The target was large ribosomal subunit protein uL29 from Alphaproteobacteria.

Target sequence: MAKKKNTNLSIQEIKSKLSDLKKEMLNFRFKKSSGQLENTSQIKKTRRLIASMNTKLSQKQGGDNA

Starting minibinder: SPDDEEIIARLEEAVERALEVIEGEDVSVKTIARALKAMDRAMDIAEEIIERNPNDEVAQKLLERLNKTYILLLEKLIKLD

Modelled complex:
Amino acid sequence: MAKKKNTNLSIQEIKSKLSDLKKEMLNFRFKKSSGQLENTSQIKKTRRLIASMNTKLSQKQGGDNA
Amino acid sequence: SPDDEEIIARLEEAVERALEVIEGEDVSVKTIARALKAMDRAMDIAEEIIERNPNDEVAQKLLERLNKTYILLLEKLIKLD
């Protein structure tokens, strides 16, 4: 997909960030099971970043207009 | 509480719908994104139940399922062409 002039993130860059954020969510899951998870606000921050990337991805790939 | 039991049942239904999205063919970015948003809200709700009743093992197991389902949806979204 061609880049837009007003956008700095490509689809591949968005997916790369989502992959990193997914790994962070997996780490939170492991830390919780071992009793090491102490900062749940970071989980919420990570989820908010994921939501932002999902929105950008939907805008670039053109979803359903229902 | 009886209200929490009903809420838990509705969250379990949301997990089943998200699993259908994960297993689905030709699922759009928008559909996966909607499912991710639903799981995000469901996790918030489950966390509220646990905050009120930290020993609610059903709610804790539900949160684990929600988190796992959320991660599977992410994987599907990342792999979508």

All structures and outcomes here were computed rather than measured, so real binding may differ.

The first mutant combined two swaps in the binder, A33->S in helix 2 and E75->D in helix 3. A33 had only grazed the target's N54 and S58, and E75 had just reached its K22. Predicted affinity went up, and this mutant became the template for further swaps. S33 made hydrogen bonds to target N54, one involving backbone, while D75 formed a salt bridge with target K22. Turning glancing contacts into polar bonds probably helped, though neither swap can be credited alone.

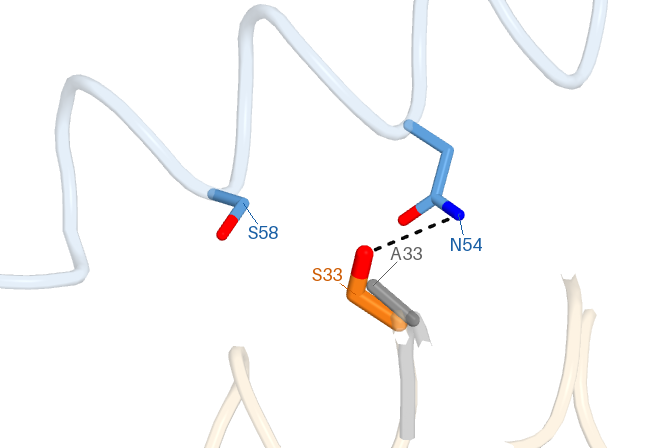
A33->S beside target N54 and S58, with the old side chain in gray, the new one in orange and target residues in blue. Each close-up shows one of several predicted models, with close polar atoms joined by dashes; the description keeps to bonds found in a majority of the models.

Next came I71->H in helix 3, where the isoleucine lay against the target's K22, M25, L26 and R29. The predicted outcome was a large loss of affinity. Histidine kept only K22 and L26, and binder S33 lost its backbone hydrogen bond, although binder D81 gained a salt bridge to target K15. A flat, polar ring seemed a poor match for the greasy patch around M25 and L26.

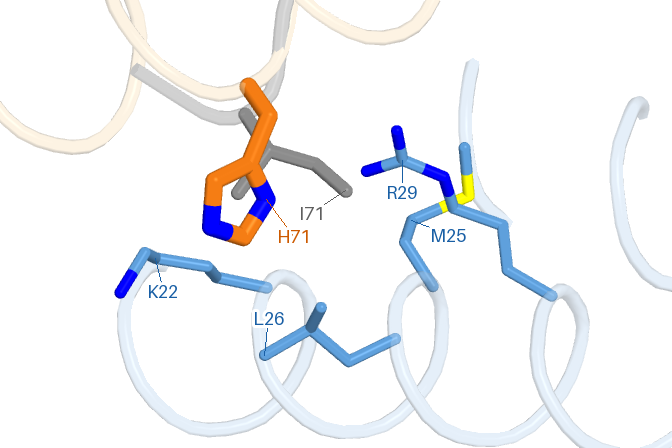
I71->H with target K22, M25, L26 and R29.

Near the end of helix 3, I78->V trimmed a side chain that rested on the target's L18, S19 and K22. The modelled effect on binding was about neutral, and the template kept I78. Valine held on to L18 alone, which suggested that a smaller branched hydrophobe could still supply the most useful part of the contact.

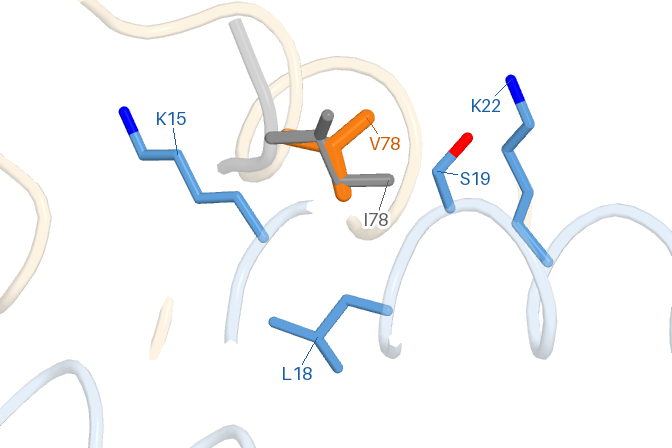
I78->V with target K15, L18, S19 and K22.

S33->N and L36->V were made together in helix 2. Both old residues faced target N54, the serine hydrogen bonding to it and the leucine brushing it. Computed affinity went down, and the pair was dropped. N33 leaned on N54 and kept a hydrogen bond, but not the backbone one, while V36 remained a marginal contact. The missing bond may have mattered, as may valine's weaker preference for helices.

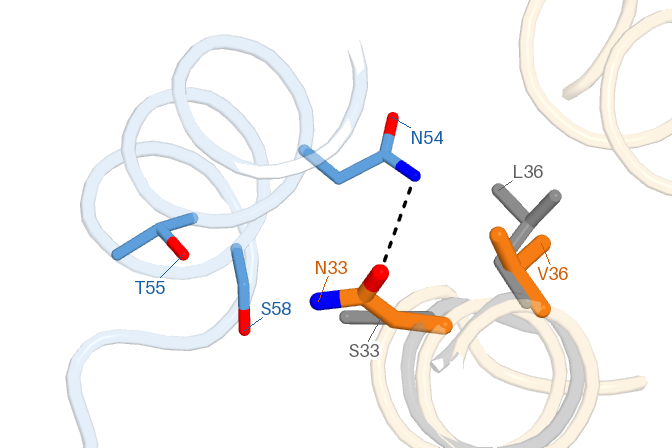
S33->N and L36->V with target N54, T55 and S58.

Another pair joined S33->A with L77->F, replacing the serine bonded to target N54 and a helix 3 leucine that sat against target L57. The prediction was a loss of affinity. F77 spread across the target's L18, N54 and L57, whereas A33 gave up the hydrogen bonds and merely skimmed target S58. This fit a useful role for serine, but the bulky ring could also have been responsible.

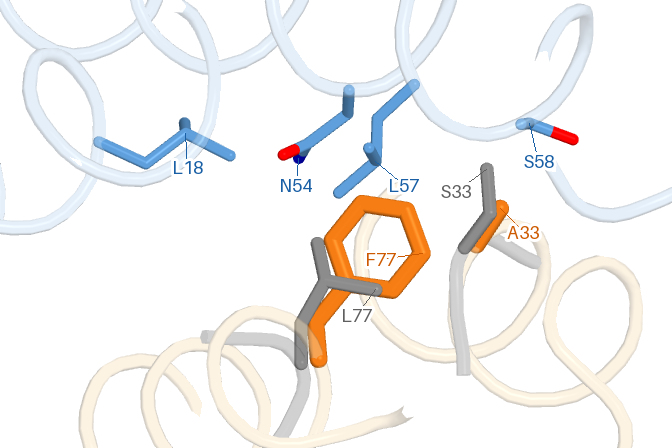
L77->F and S33->A with target L18, N54, L57 and S58.

In helix 2, K30->N and M43->W changed residues that touched the target's G62 and R47, respectively. Their expected effect on binding was roughly neutral, and neither was kept. N30 hydrogen bonded to target S58, W43 reached target M25, I43 and R47, and binder D44 picked up a salt bridge to target R48. The contacts did not explain why this richer interface brought no clear benefit.

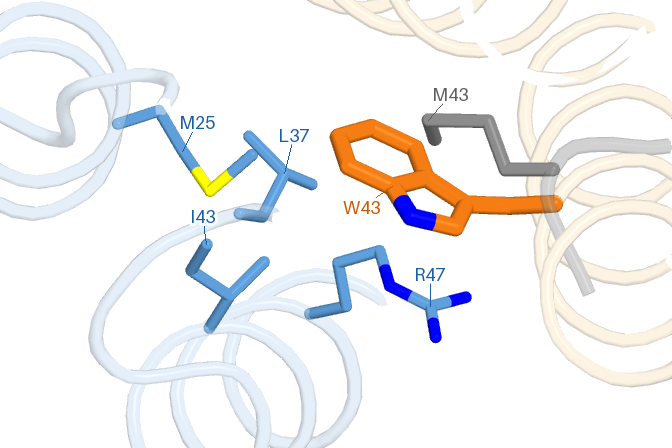
M43->W with target M25, L37, I43 and R47.

K30->L was then paired with D44->E, also in helix 2. The lysine had rested on target G62, and the aspartate had formed salt bridges with target K44 and R47. Predicted affinity stayed essentially flat, leaving the template unchanged. L30 touched the target's G62 and D64, E44 lost both bridges, and binder D40 lost its backbone hydrogen bond to R47. Either those polar contacts were worth little or the leucine made up for them.

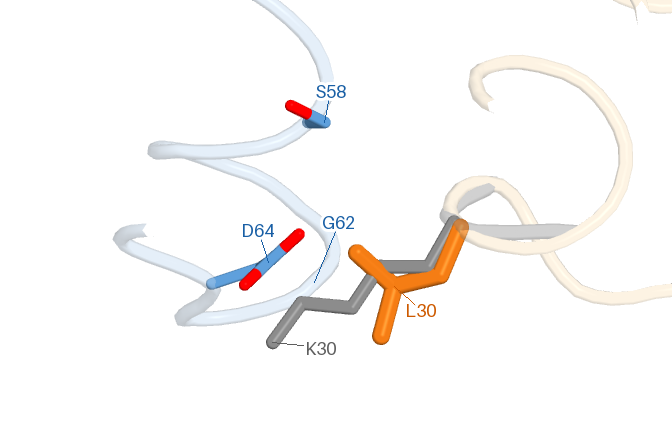
K30->L with target S58, G62 and D64.

I78->E put a charge where the binder's isoleucine met the target's L18, S19 and K22. The computed result was a steep loss of affinity. Glutamate found a hydrogen bond to S19 and a salt bridge to K22, but left L18. Since valine had kept only L18 and been tolerated, covering that leucine appeared to matter more than pairing with its polar neighbors.

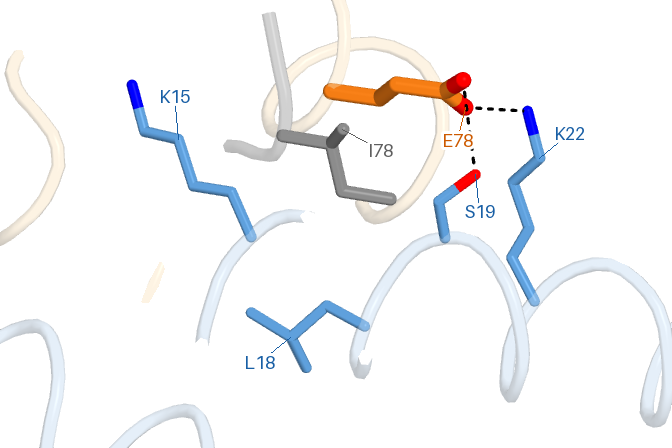
I78->E with target K15, L18, S19 and K22.

One position earlier, L77->P replaced the leucine lying against target L57. The predicted effect on binding was strongly negative. The complex could not be modelled with confidence, so there were no new contacts to interpret. Proline lacks the backbone hydrogen that a helix relies on, and it may have distorted the end of helix 3.

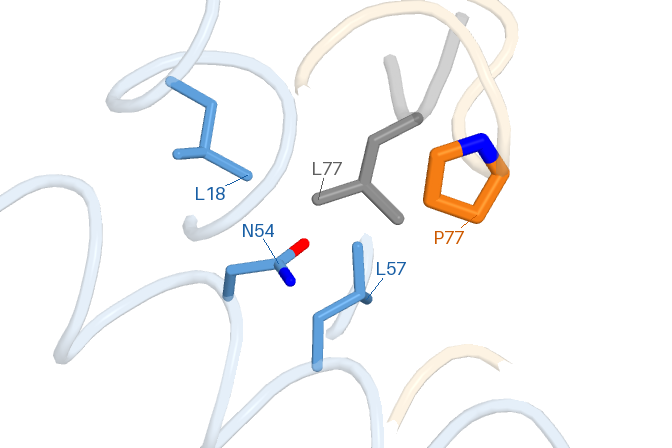
L77->P with target L18, N54 and L57.

I71->K revisited the binder isoleucine nestled among target K22, M25, L26 and R29. Expected affinity went sharply down, and no reliable bound arrangement emerged. Lysine would plausibly bring a positive charge close to K22 and R29 while covering the nonpolar surface poorly. As with histidine, the result pointed to a need for a hydrophobic side chain here.

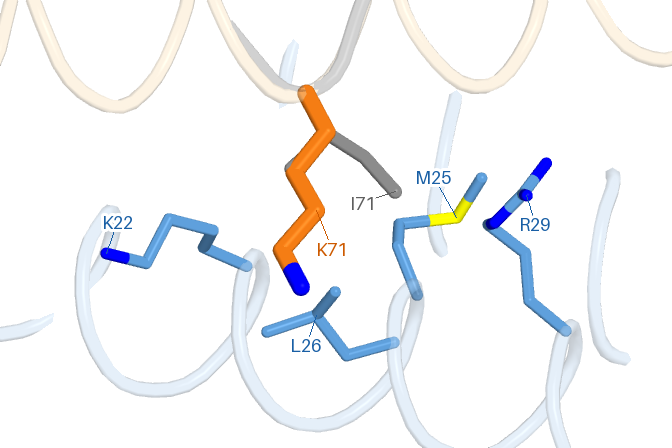
I71->K laid onto the template's pose, with target K22, M25, L26 and R29.

D44->W exchanged the binder aspartate bridging target K44 and R47 for a large aromatic residue. The prediction showed little change in affinity, and D44 stayed. Tryptophan lay against K44, both salt bridges vanished, and binder D40 again lost its backbone hydrogen bond to R47. Together with the earlier glutamate mutant, this suggested a permissive position whose bridges were dispensable.

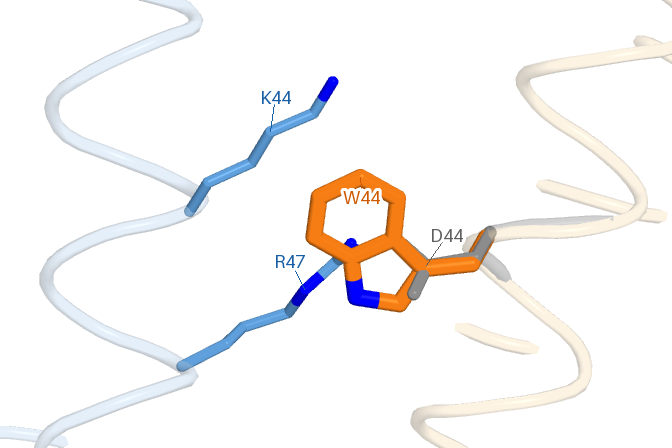
D44->W with target K44 and R47.

L36->Y enlarged a binder residue that had made only light contact with target N54. Its modelled effect on binding was heavily negative. Tyrosine pressed against the target's I50, A51 and N54 and hydrogen bonded to the backbone of A51. Elsewhere, however, binder S33 lost its backbone bond to N54, and binder Y70 came away from target R47. The ring may have acted as a wedge, making its own contacts at the expense of the surrounding fit.

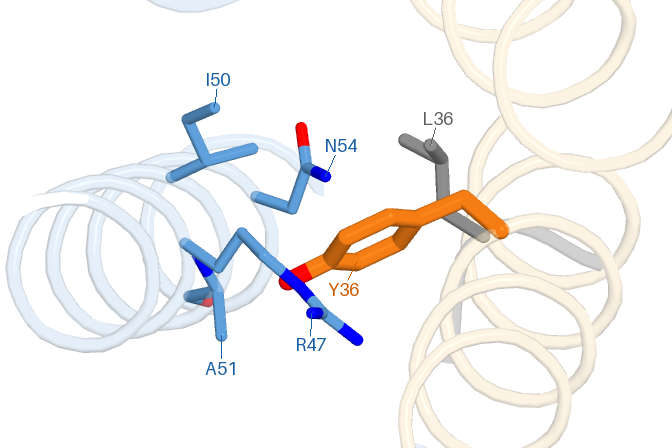
L36->Y with target R47, I50, A51 and N54.

In helix 3, K68->D reversed the charge of a residue that just reached target R29. Predicted affinity rose, and this mutant became the new template, carrying D68 alongside S33 and D75. The aspartate settled against R29 and formed a salt bridge with it. The likely reason for the gain was that an attractive pair had replaced two neighboring positive charges.

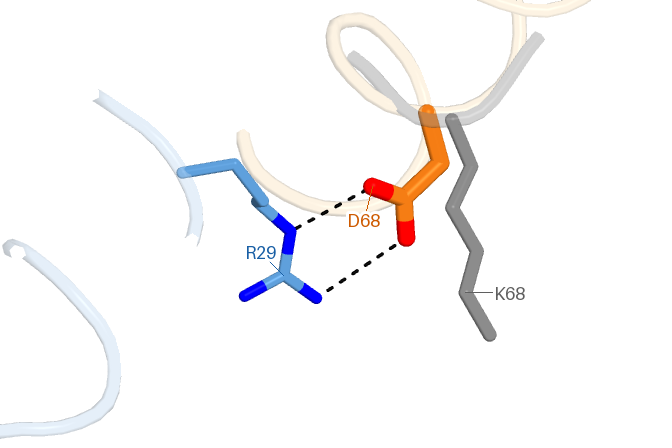
K68->D with target R29.

On that template, M43->S shortened the methionine that lay along target R47. The computed outcome was a loss of affinity. Serine hardly reached R47, binder D40 traded its backbone hydrogen bond to that arginine for a packing contact, and binder D44 lost its bridge to target K44. Tryptophan had been tolerated here in a double mutant, so the position probably needed enough bulk to support the arginine's long side chain.

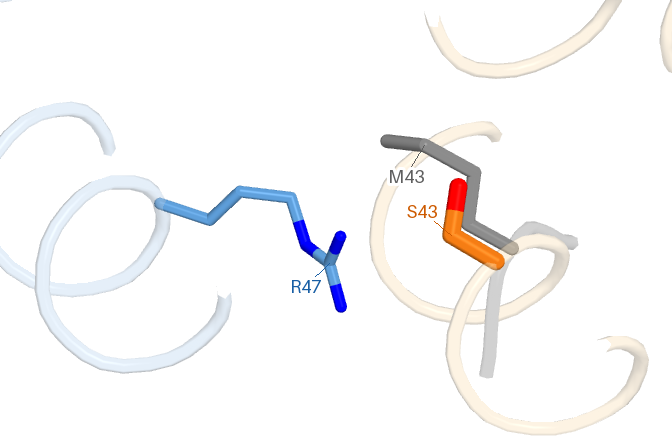
M43->S with target R47.

I78->H placed a ring at the binder position touching target L18, S19 and K22. The expected effect on binding was strongly negative, and the binder could not be placed on the target with any certainty. Contacts therefore offered no explanation, but the valine, glutamate and histidine results all fit a preference for a compact, nonpolar side chain.

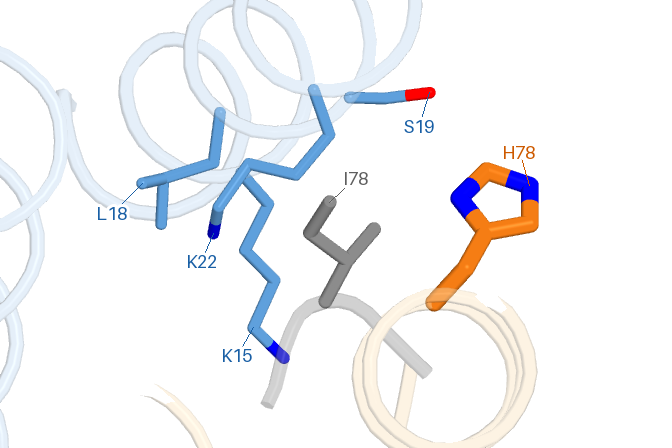
I78->H with target K15, L18, S19 and K22.

E47->Q removed the charge from a helix 2 glutamate that formed salt bridges with target K44 and R47. Predicted affinity was about level, and the template retained E47. Glutamine made neither bridge and only brushed K44. Such bridges may add little when water competes for the charges and other acidic residues are close by.

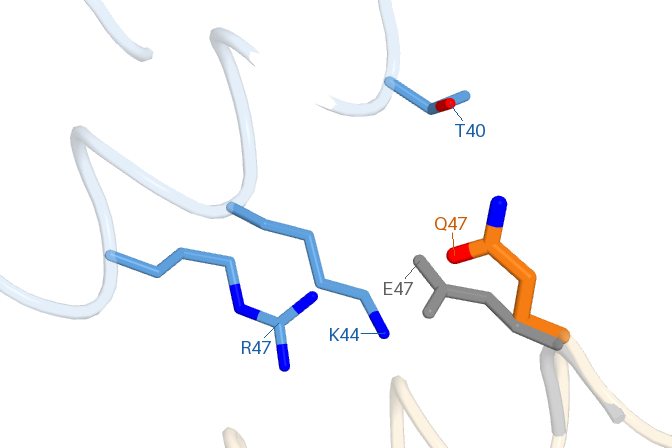
E47->Q with target T40, K44 and R47.

D40->V replaced a helix 2 aspartate that held target R47 through a salt bridge and a backbone hydrogen bond. The prediction was a loss of affinity, so D40 stayed. Valine made only faint contact with R47, and binder D44 lost its own bridge to that arginine. The backbone bond had disappeared in neutral mutants too, making the lost charge pairing, or valine's poorer fit in a helix, a likelier cause.

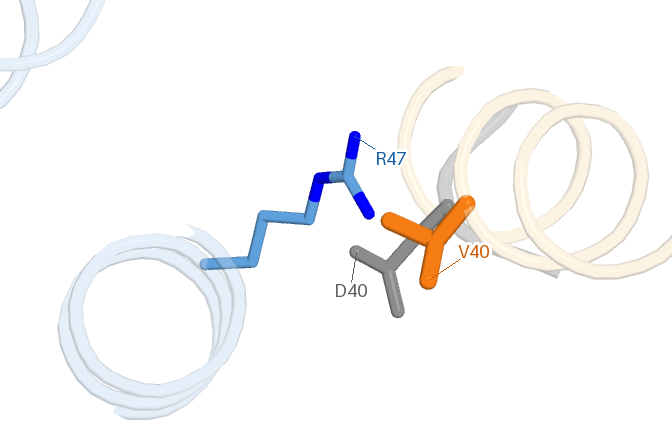
D40->V with target R47.

The best design overall carried A33->S, E75->D and K68->D. It was predicted to bind far better than the starting minibinder, and its interface was modelled with confidence.

Final sequence: SPDDEEIIARLEEAVERALEVIEGEDVSVKTISRALKAMDRAMDIAEEIIERNPNDEVAQKLLERLNDTYILLLDKLIKLD

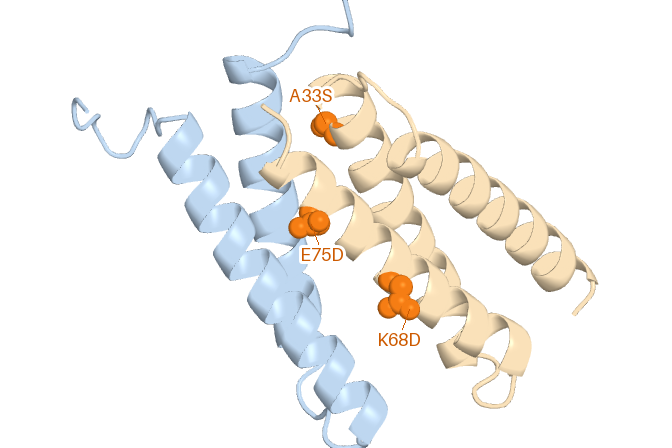
The final complex, with the target in pale blue, the binder in pale orange and the side chains that differ from the start as orange spheres.

Against this target, the predictions favored a hydrophobic face on binder helix 3: I71 against target M25 and L26, L77 against target L57, and isoleucine or valine at 78 against target L18. Binder Y70 and L74 completed that face, though neither was varied. Around it, they favored acidic residues facing the target's positive charges, most clearly D68 opposite R29 and D40 opposite R47, with a substantial side chain such as binder M43 also supporting that arginine. Binder S33 and D75, bonding to target N54 and K22, were favored as a pair.

Binder positions 30, 44 and 47 tolerated the swaps tried. The changes to avoid, by these predictions, were polar or charged residues at 71 and 78, proline at 77, a large ring at 36, a small side chain at 43 and loss of the acid at 40.